# Redesigning a minibinder for a Bacteroidota DUF4783 protein

The target is a DUF4783 domain-containing protein from Bacteroidota.

Target sequence: MIIPILFFYSFSLFSLSDKTKDNIPEVIITAIKTGNAKELAKYFNQNVELVILNQEDVYSKAQAELIIKDFFAKNTPSDFSVLHQGGKEGARFAVGEIKTNNGNYRIFFLLKIINEQPYIHQFRVEKQ

Starting binder: QSALEILELMVPEFRRLAERLLRAIRNPDDEDAEDLRAEFPRFILRFTIEIPRGVPPEDRERFFELLDKMFEIGQKLFEILERRRRRQ

Predicted complex (target, then binder):
């Protein structure tokens, strides 16, 4: 009895993930909305292009986490809304608005699916 | 009227980006490729914001479909460029 139940839960989670048209994981949206740099950075590619206001460069995953953590510390999110998401199966993008205690910003991020795992290859924050 | 103004901005800007991308594909050592990597997402961001501001609600879906097609074309051109740079 226990084995069929565990298999059913595992199968249900796998089937739901495969059937979803939305390739933007909800955990990424929640991490941005709550300013959780550590959780967001779990989805960074090993090298990620980060554009924070006027600063643009390619950073390691660990460097990008620190930079995003600093941004969220100075701009504490109160809300994040996805305005649009698009692209195709292997490369998806999202554009959103983040409301913070230091004004509002526009966010763009690019996800690529590698070995069925989503990785953030670009994360851009611009003043609204 | 406002929808036409958005179209008159969006289409020519995309054309210029696509022409620069094609030029970079022909000359893969061109440093413009790195500028294009930043400018193309900025283009997508800009018009994601401008469409709801300037396009009436009944036309917004069609404009976003156009923008999504532009994104898809851009990604395909970047994939070709990446392939060309690896073979050198």
């Amino acid at each position: 009895m226990i084995i069929p139940i565990l298999f059913f839960y595992s199968f249900s989670l796998f089937s739901l993930s495969d059937k979803t048209k939305d390739n933007i994981p909800e955990v990424i949206i929640t991490a941005i909305k709550t300013g959780n740099a550590k959780e967001l950075a779990k989805y960074f590619n090993q090298n990620v292009e980060l554009v924070i206001l006027n600063q643009e460069d390619v950073y390691s995953k660990a460097q990008a986490e620190l930079i995003i953590k600093d941004f969220f510390a100075k701009n504490t999110p109160s809300d994040f809304s996805v305005l649009h998401q698009g692209g195709k199966e292997g490369a998806r993008f999202a554009v959103g608005e983040i409301k913070t205690n230091n004004g509002n910003y526009r966010i763009f991020f690019l996800l690529k699916i590698i070995n069925e795992q989503p990785y953030i290859h670009q994360f851009r924050v611009e003043k609204q | 009227q406002s929808a036409l103004e958005i179209l008159e901005l969006m289409v020519p800007e995309f054309r210029r980006l696509a022409e620069r991308l094609l030029r970079a594909i022909r000359n893969p050592d061109d440093e413009d490729a790195e500028d294009l990597r930043a400018e193309f997402p900025r283009f997508i961001l800009r018009f994601t914001i401008e469409i709801p501001r300037g396009v009436p609600p009944e036309d917004r879906e069609r404009f976003f479909e156009l923008l999504d097609k532009m994104f898809e074309i851009g990604q395909k051109l970047f994939e070709i460029l990446e392939r060309r740079r690896r073979r050198q």

All structures and outcomes here are computed predictions, not laboratory measurements.

## Round 1

Q: Is I49V a gain or a loss for binding?

A: Seemingly neither; the prediction is a wash. On binder helix 2, the smaller valine rests against target R106 as isoleucine does, although the pose shifts. I49 stays.

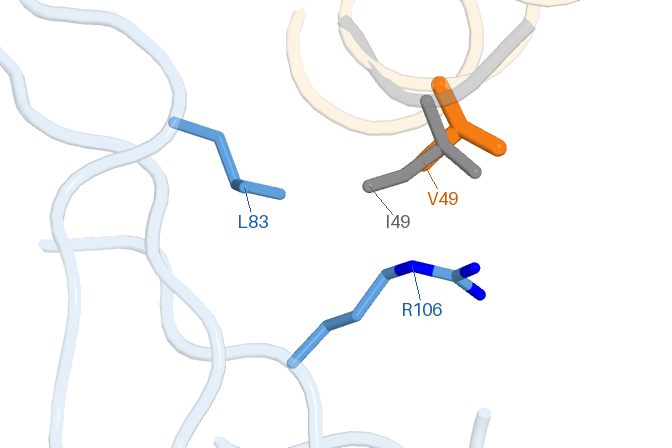
I49V near target L83 and R106, with the old side chain gray, the new one orange and target residues blue. Each close-up shows one of several predicted models, with close polar atoms joined by dashes; only those that persist from model to model count as bonds in the text.

## Round 2

Q: Does L45R at least match the parent sequence?

A: No, it is predicted to fall short. L45, on helix 2, lies against target V95, R106 and E126. Arginine yields no reliable pose, perhaps because it brings charge beside nonpolar V95 and positive R106. L45 stays.

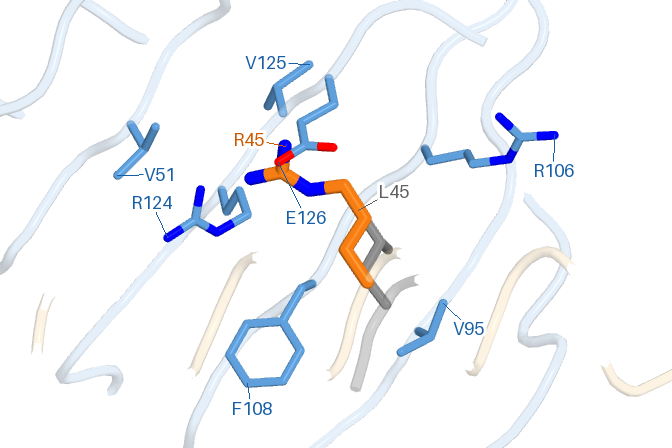
L45R, overlaid on the earlier pose, near target V95, R106 and E126.

## Round 3

Q: Is F71Y a stronger binder than the parent sequence?

A: No, it is predicted to be weaker. F71, on helix 3, sits against target G87, F93 and L110. Tyrosine leaves the placement uncertain; its hydroxyl may suit this nonpolar patch poorly. F71 stays.

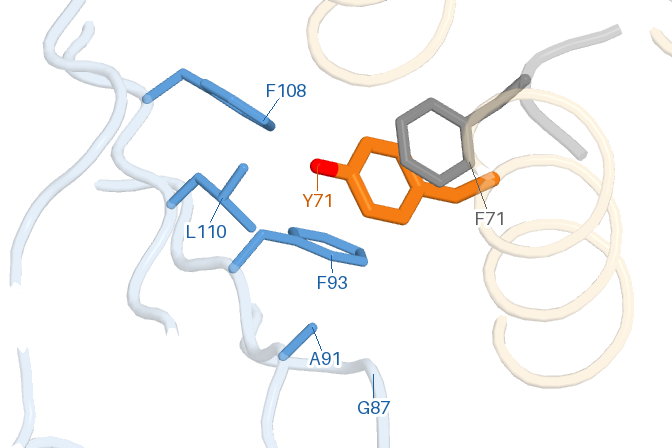
F71Y near target G87, F93 and L110.

## Round 4

Q: How does G74M affect engagement with the target?

A: It strengthens predicted engagement and is kept. Neither residue steadily touches the target, so direct contacts do not explain this. The pose shifts, and replacing flexible glycine may steady helix 3.

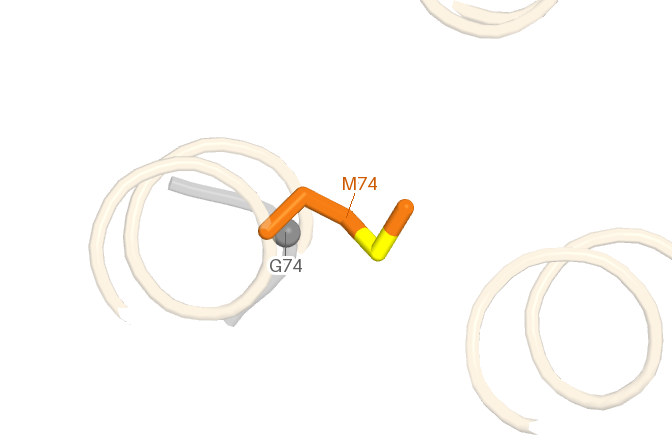
G74M, with no target residue close enough to draw.

## Round 5

Q: Does F71T help or hurt binding?

A: Seemingly it hurts, as modelled. F71 now touches target G87, A91, F93 and L110, while threonine reaches only F93. Binder Q75 gains hydrogen bonds to the backbone of target K88 and A91, apparently too little to replace the ring. F71 stays.

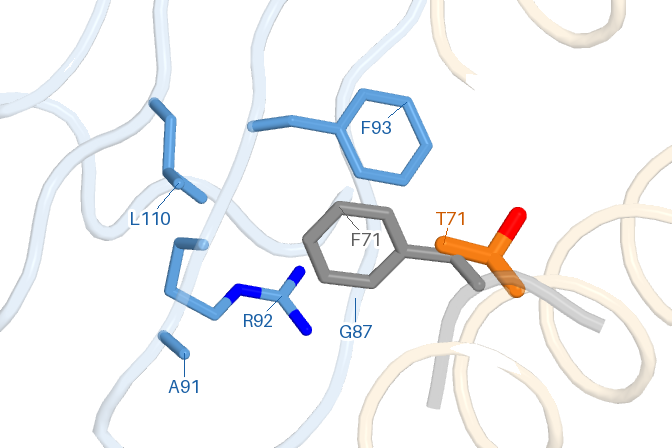
F71T near target G87, A91, F93 and L110.

## Round 6

Q: I need a binder as good as the parent sequence. Does D68F clear that bar?

A: No, the prediction falls far short. D68, on helix 3, hydrogen-bonds to target H84. Phenylalanine cannot make that bond and adds bulk, either of which could explain why no dependable pose emerges. D68 stays.

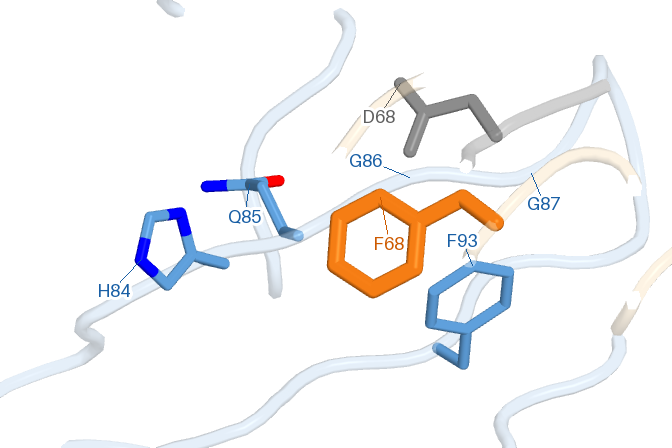
D68F near target H84, Q85 and G86.

## Round 7

Q: Does F71L bind more strongly than the parent sequence?

A: No, it is predicted to be far weaker, with no trustworthy pose. Leucine is nonpolar too, so the patch around target F93 and L110 seems to need phenylalanine's size or flat shape as well. F71 stays.

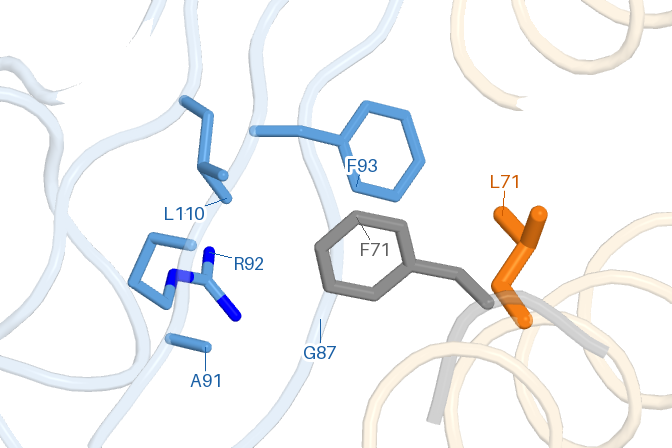
F71L, overlaid on the earlier pose, near target G87, F93 and L110.

## Round 8

Q: What does F71Y do to engagement with M74 in place?

A: It greatly weakens predicted engagement. The placement is again uncertain, suggesting that the patch around target F93 cannot accommodate the hydroxyl in either background. F71 stays.

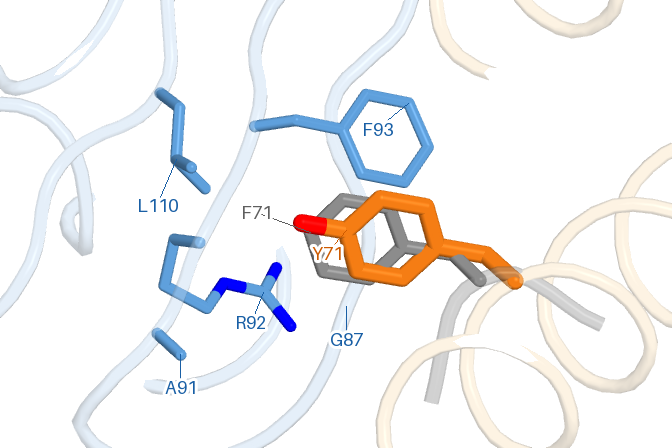
F71Y near target A91, F93 and L110.

## Round 9

Q: Is E34R a gain or a loss?

A: Seemingly a large gain in predicted binding, and it is kept. Neither residue makes a steady target contact from this helix 2 position. Reversing the charge may improve longer-range attraction to the target's acidic residues, but the contacts offer no explanation.

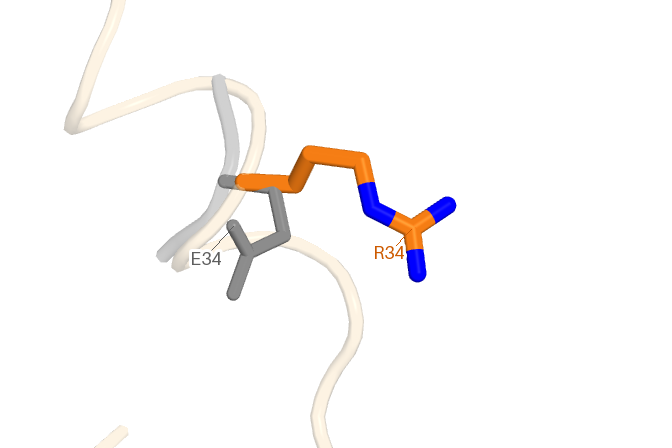
E34R, with no target residue close enough to draw.

## Round 10

Q: Is A38G+F64L+F71Q at least as good as the parent sequence?

A: No, it is predicted to fall far short, with no reliable pose. In the parent sequence, A38's backbone hydrogen-bonds to target R124, F64 leans on target H84, and F71 covers the F93 patch. Glycine may loosen helix 2, and helix 3 loses aromatic rings, but the blame cannot be divided. All are dropped.

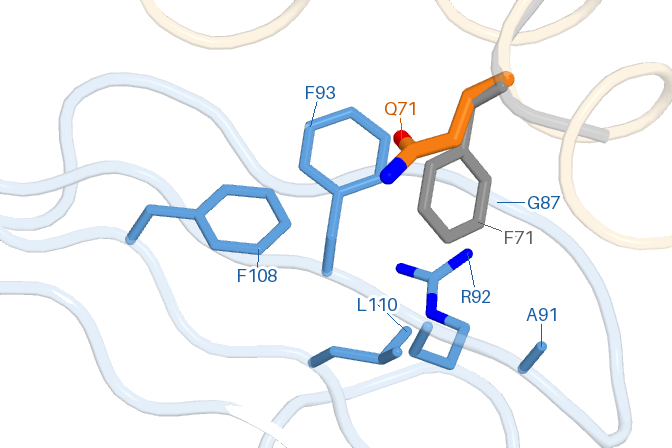
F71Q, overlaid on the earlier pose, near target G87, F93 and L110.

## Round 11

Q: Is K69E a stronger binder than the parent sequence?

A: No, it is predicted to be far weaker. K69, on helix 3, sits near the like-charged target K88, so a reversal looks attractive, yet glutamate finds no steady partner. Elsewhere, binder L45 loses target R124 and E126, while binder T48 gains target H84 and binder I49 gains target L83 and V95. That rearrangement may be costly, though the cause is unclear. K69 stays.

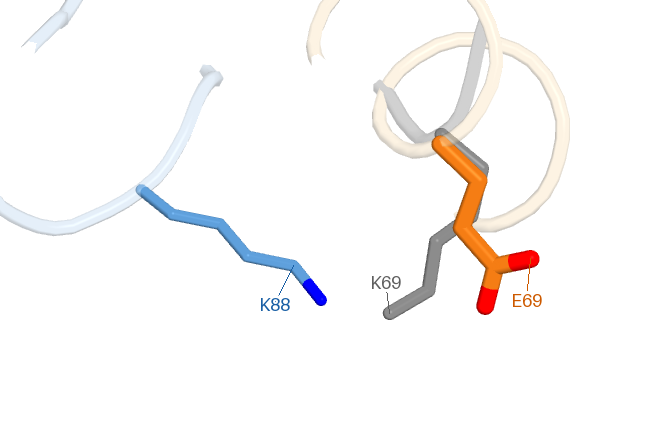
K69E near target K88.

## Round 12

Q: How does F71H alter engagement?

A: It sharply weakens predicted engagement, and the binder cannot be placed with confidence. Histidine keeps a flat ring, but a smaller, more polar one, probably a poor match for target F93 and L110. F71 stays.

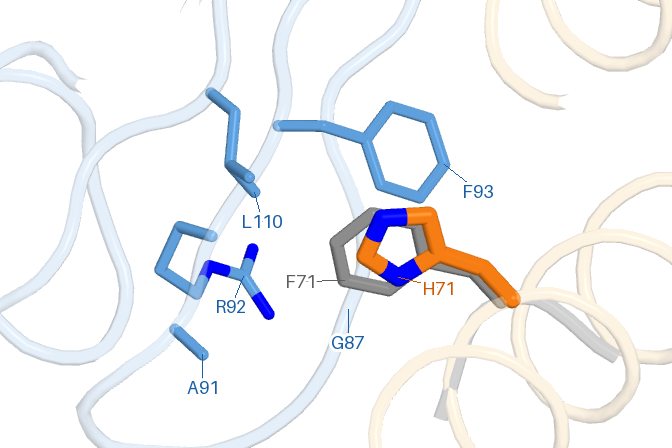
F71H near target G87, F93 and L110.

## Round 13

Q: Would you call P41A a gain or a loss?

A: Seemingly a gain in the prediction, and it is kept. P41 touches target F108, Q122 and R124; alanine retains F108 and R124 and may let helix 2 form more regularly. Binder R34 now forms a salt bridge with target D57, and binder K69 is no longer close to target K88, although binder D35 nears the like-charged target E56.

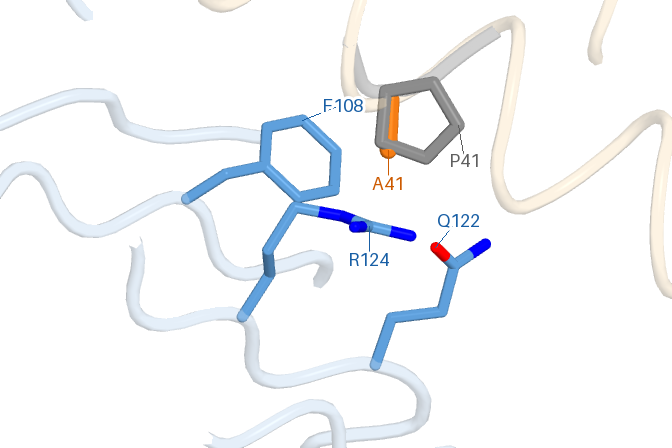
P41A near target F108, Q122 and R124.

## Round 14

Q: Does R26E+A38S+L45M reach the standard of the parent sequence?

A: Yes, and it is predicted to surpass it, so all are kept. Position 26, on helix 1, has no steady target contact before or after. S38 keeps the backbone hydrogen bond to target R124 and adds side-chain bonds to target E56 and R124. Long, flexible M45 retains leucine's contacts with target V95, F108 and E126 while also reaching R106 and R124. Binder T48 gains target L83. No single change can claim the credit.

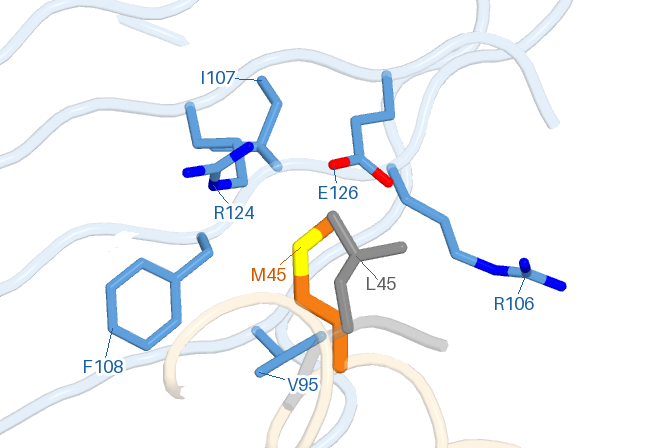
L45M near target V95, R106, F108, R124 and E126.

## Round 15

Q: Does R37E+A41L+F71L bind more strongly than the parent sequence?

A: No, it is predicted to be far weaker, with no dependable pose. Binder R37 forms a salt bridge with target E49, which glutamate would repel. Leucine at 41 may crowd target F108 and R124. F71L fared badly alone in round 7, so the other changes cannot be judged separately. All are dropped.

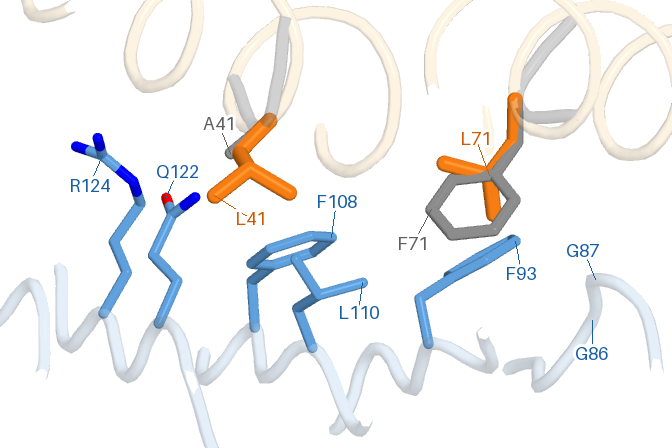
F71L and A41L, overlaid on the earlier pose, near target F93, F108, L110 and R124.

## Round 16

Q: What does R16E do to engagement?

A: It leaves predicted engagement about the same. Neither residue at this helix 1 position steadily touches the target, which may explain why the charge matters little. R16 stays.

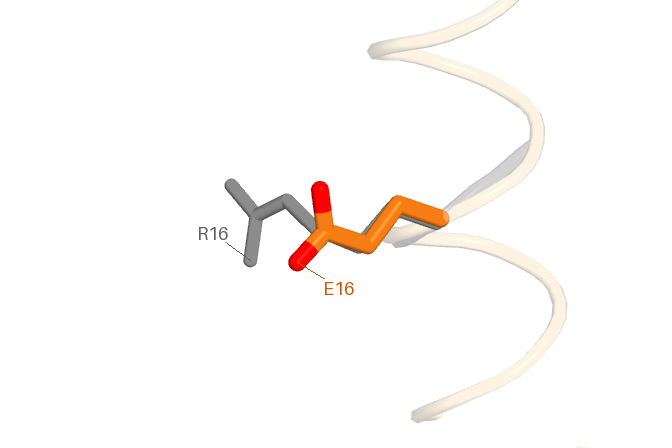
R16E, with no target residue close enough to draw.

## Round 17

Q: Is I49V a gain or a loss on the current parent sequence?

A: Seemingly neither; the prediction is again level. Both side chains touch target R106, so isoleucine's extra carbon appears dispensable. I49 stays.

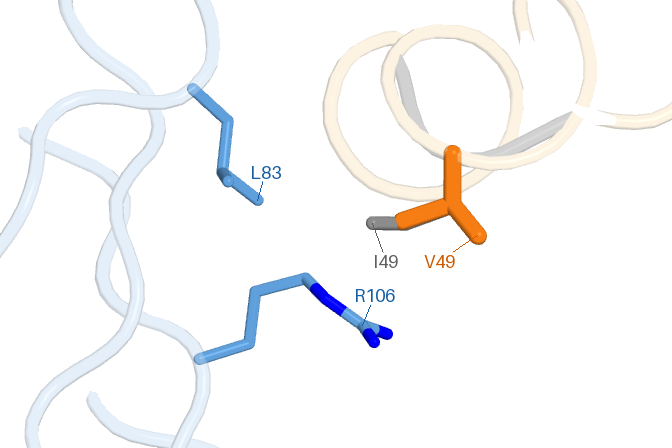
I49V near target L83 and R106.

## What the target wants

The best design comes from round 14 and carries R26E+E34R+A38S+P41A+L45M+G74M. It is predicted to bind far better than the starting binder, with a confidently modelled interface.

Final binder: QSALEILELMVPEFRRLAERLLRAIENPDDEDARDLRSEFARFIMRFTIEIPRGVPPEDRERFFELLDKMFEIMQKLFEILERRRRRQ

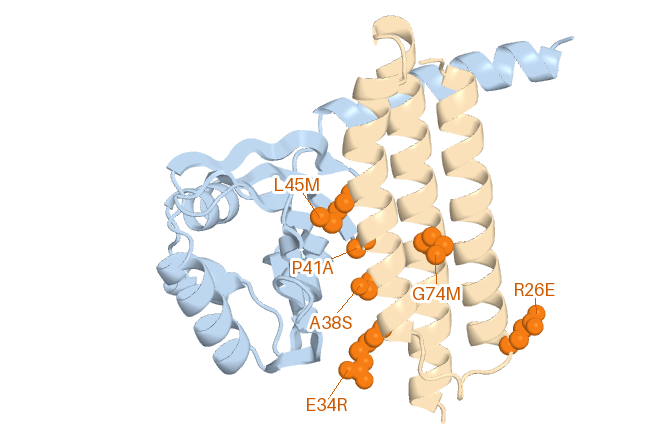
The final complex, with the target pale blue, the binder pale orange and side chains that differ from the start as orange spheres.

The predictions favor a binder that lays helices 2 and 3 across the target's strands. On helix 3, they favor phenylalanine at 71, against target G87, A91, F93 and L110. Tyrosine, histidine, leucine and threonine all do worse there. They also favor keeping D68, which hydrogen-bonds to target H84, with binder F64 resting on the same histidine.

On helix 2, the favored design has a nonpolar core: small A41 against target F108, I44 against target F93 and F108, and M45 reaching from target V95 to R124. Either isoleucine or valine serves at 49. At the polar edge, binder R34 and R37 pair with target D57 and E49, and binder S38 hydrogen-bonds to target E56 and R124. S38 and M45 are supported only as part of a combined change.

The predictions disfavor arginine at binder position 45, phenylalanine at 68, proline at 41 and glutamate at 69, despite the nearby target K88. They also prefer methionine to glycine at 74, so a position can matter without steadily touching the target.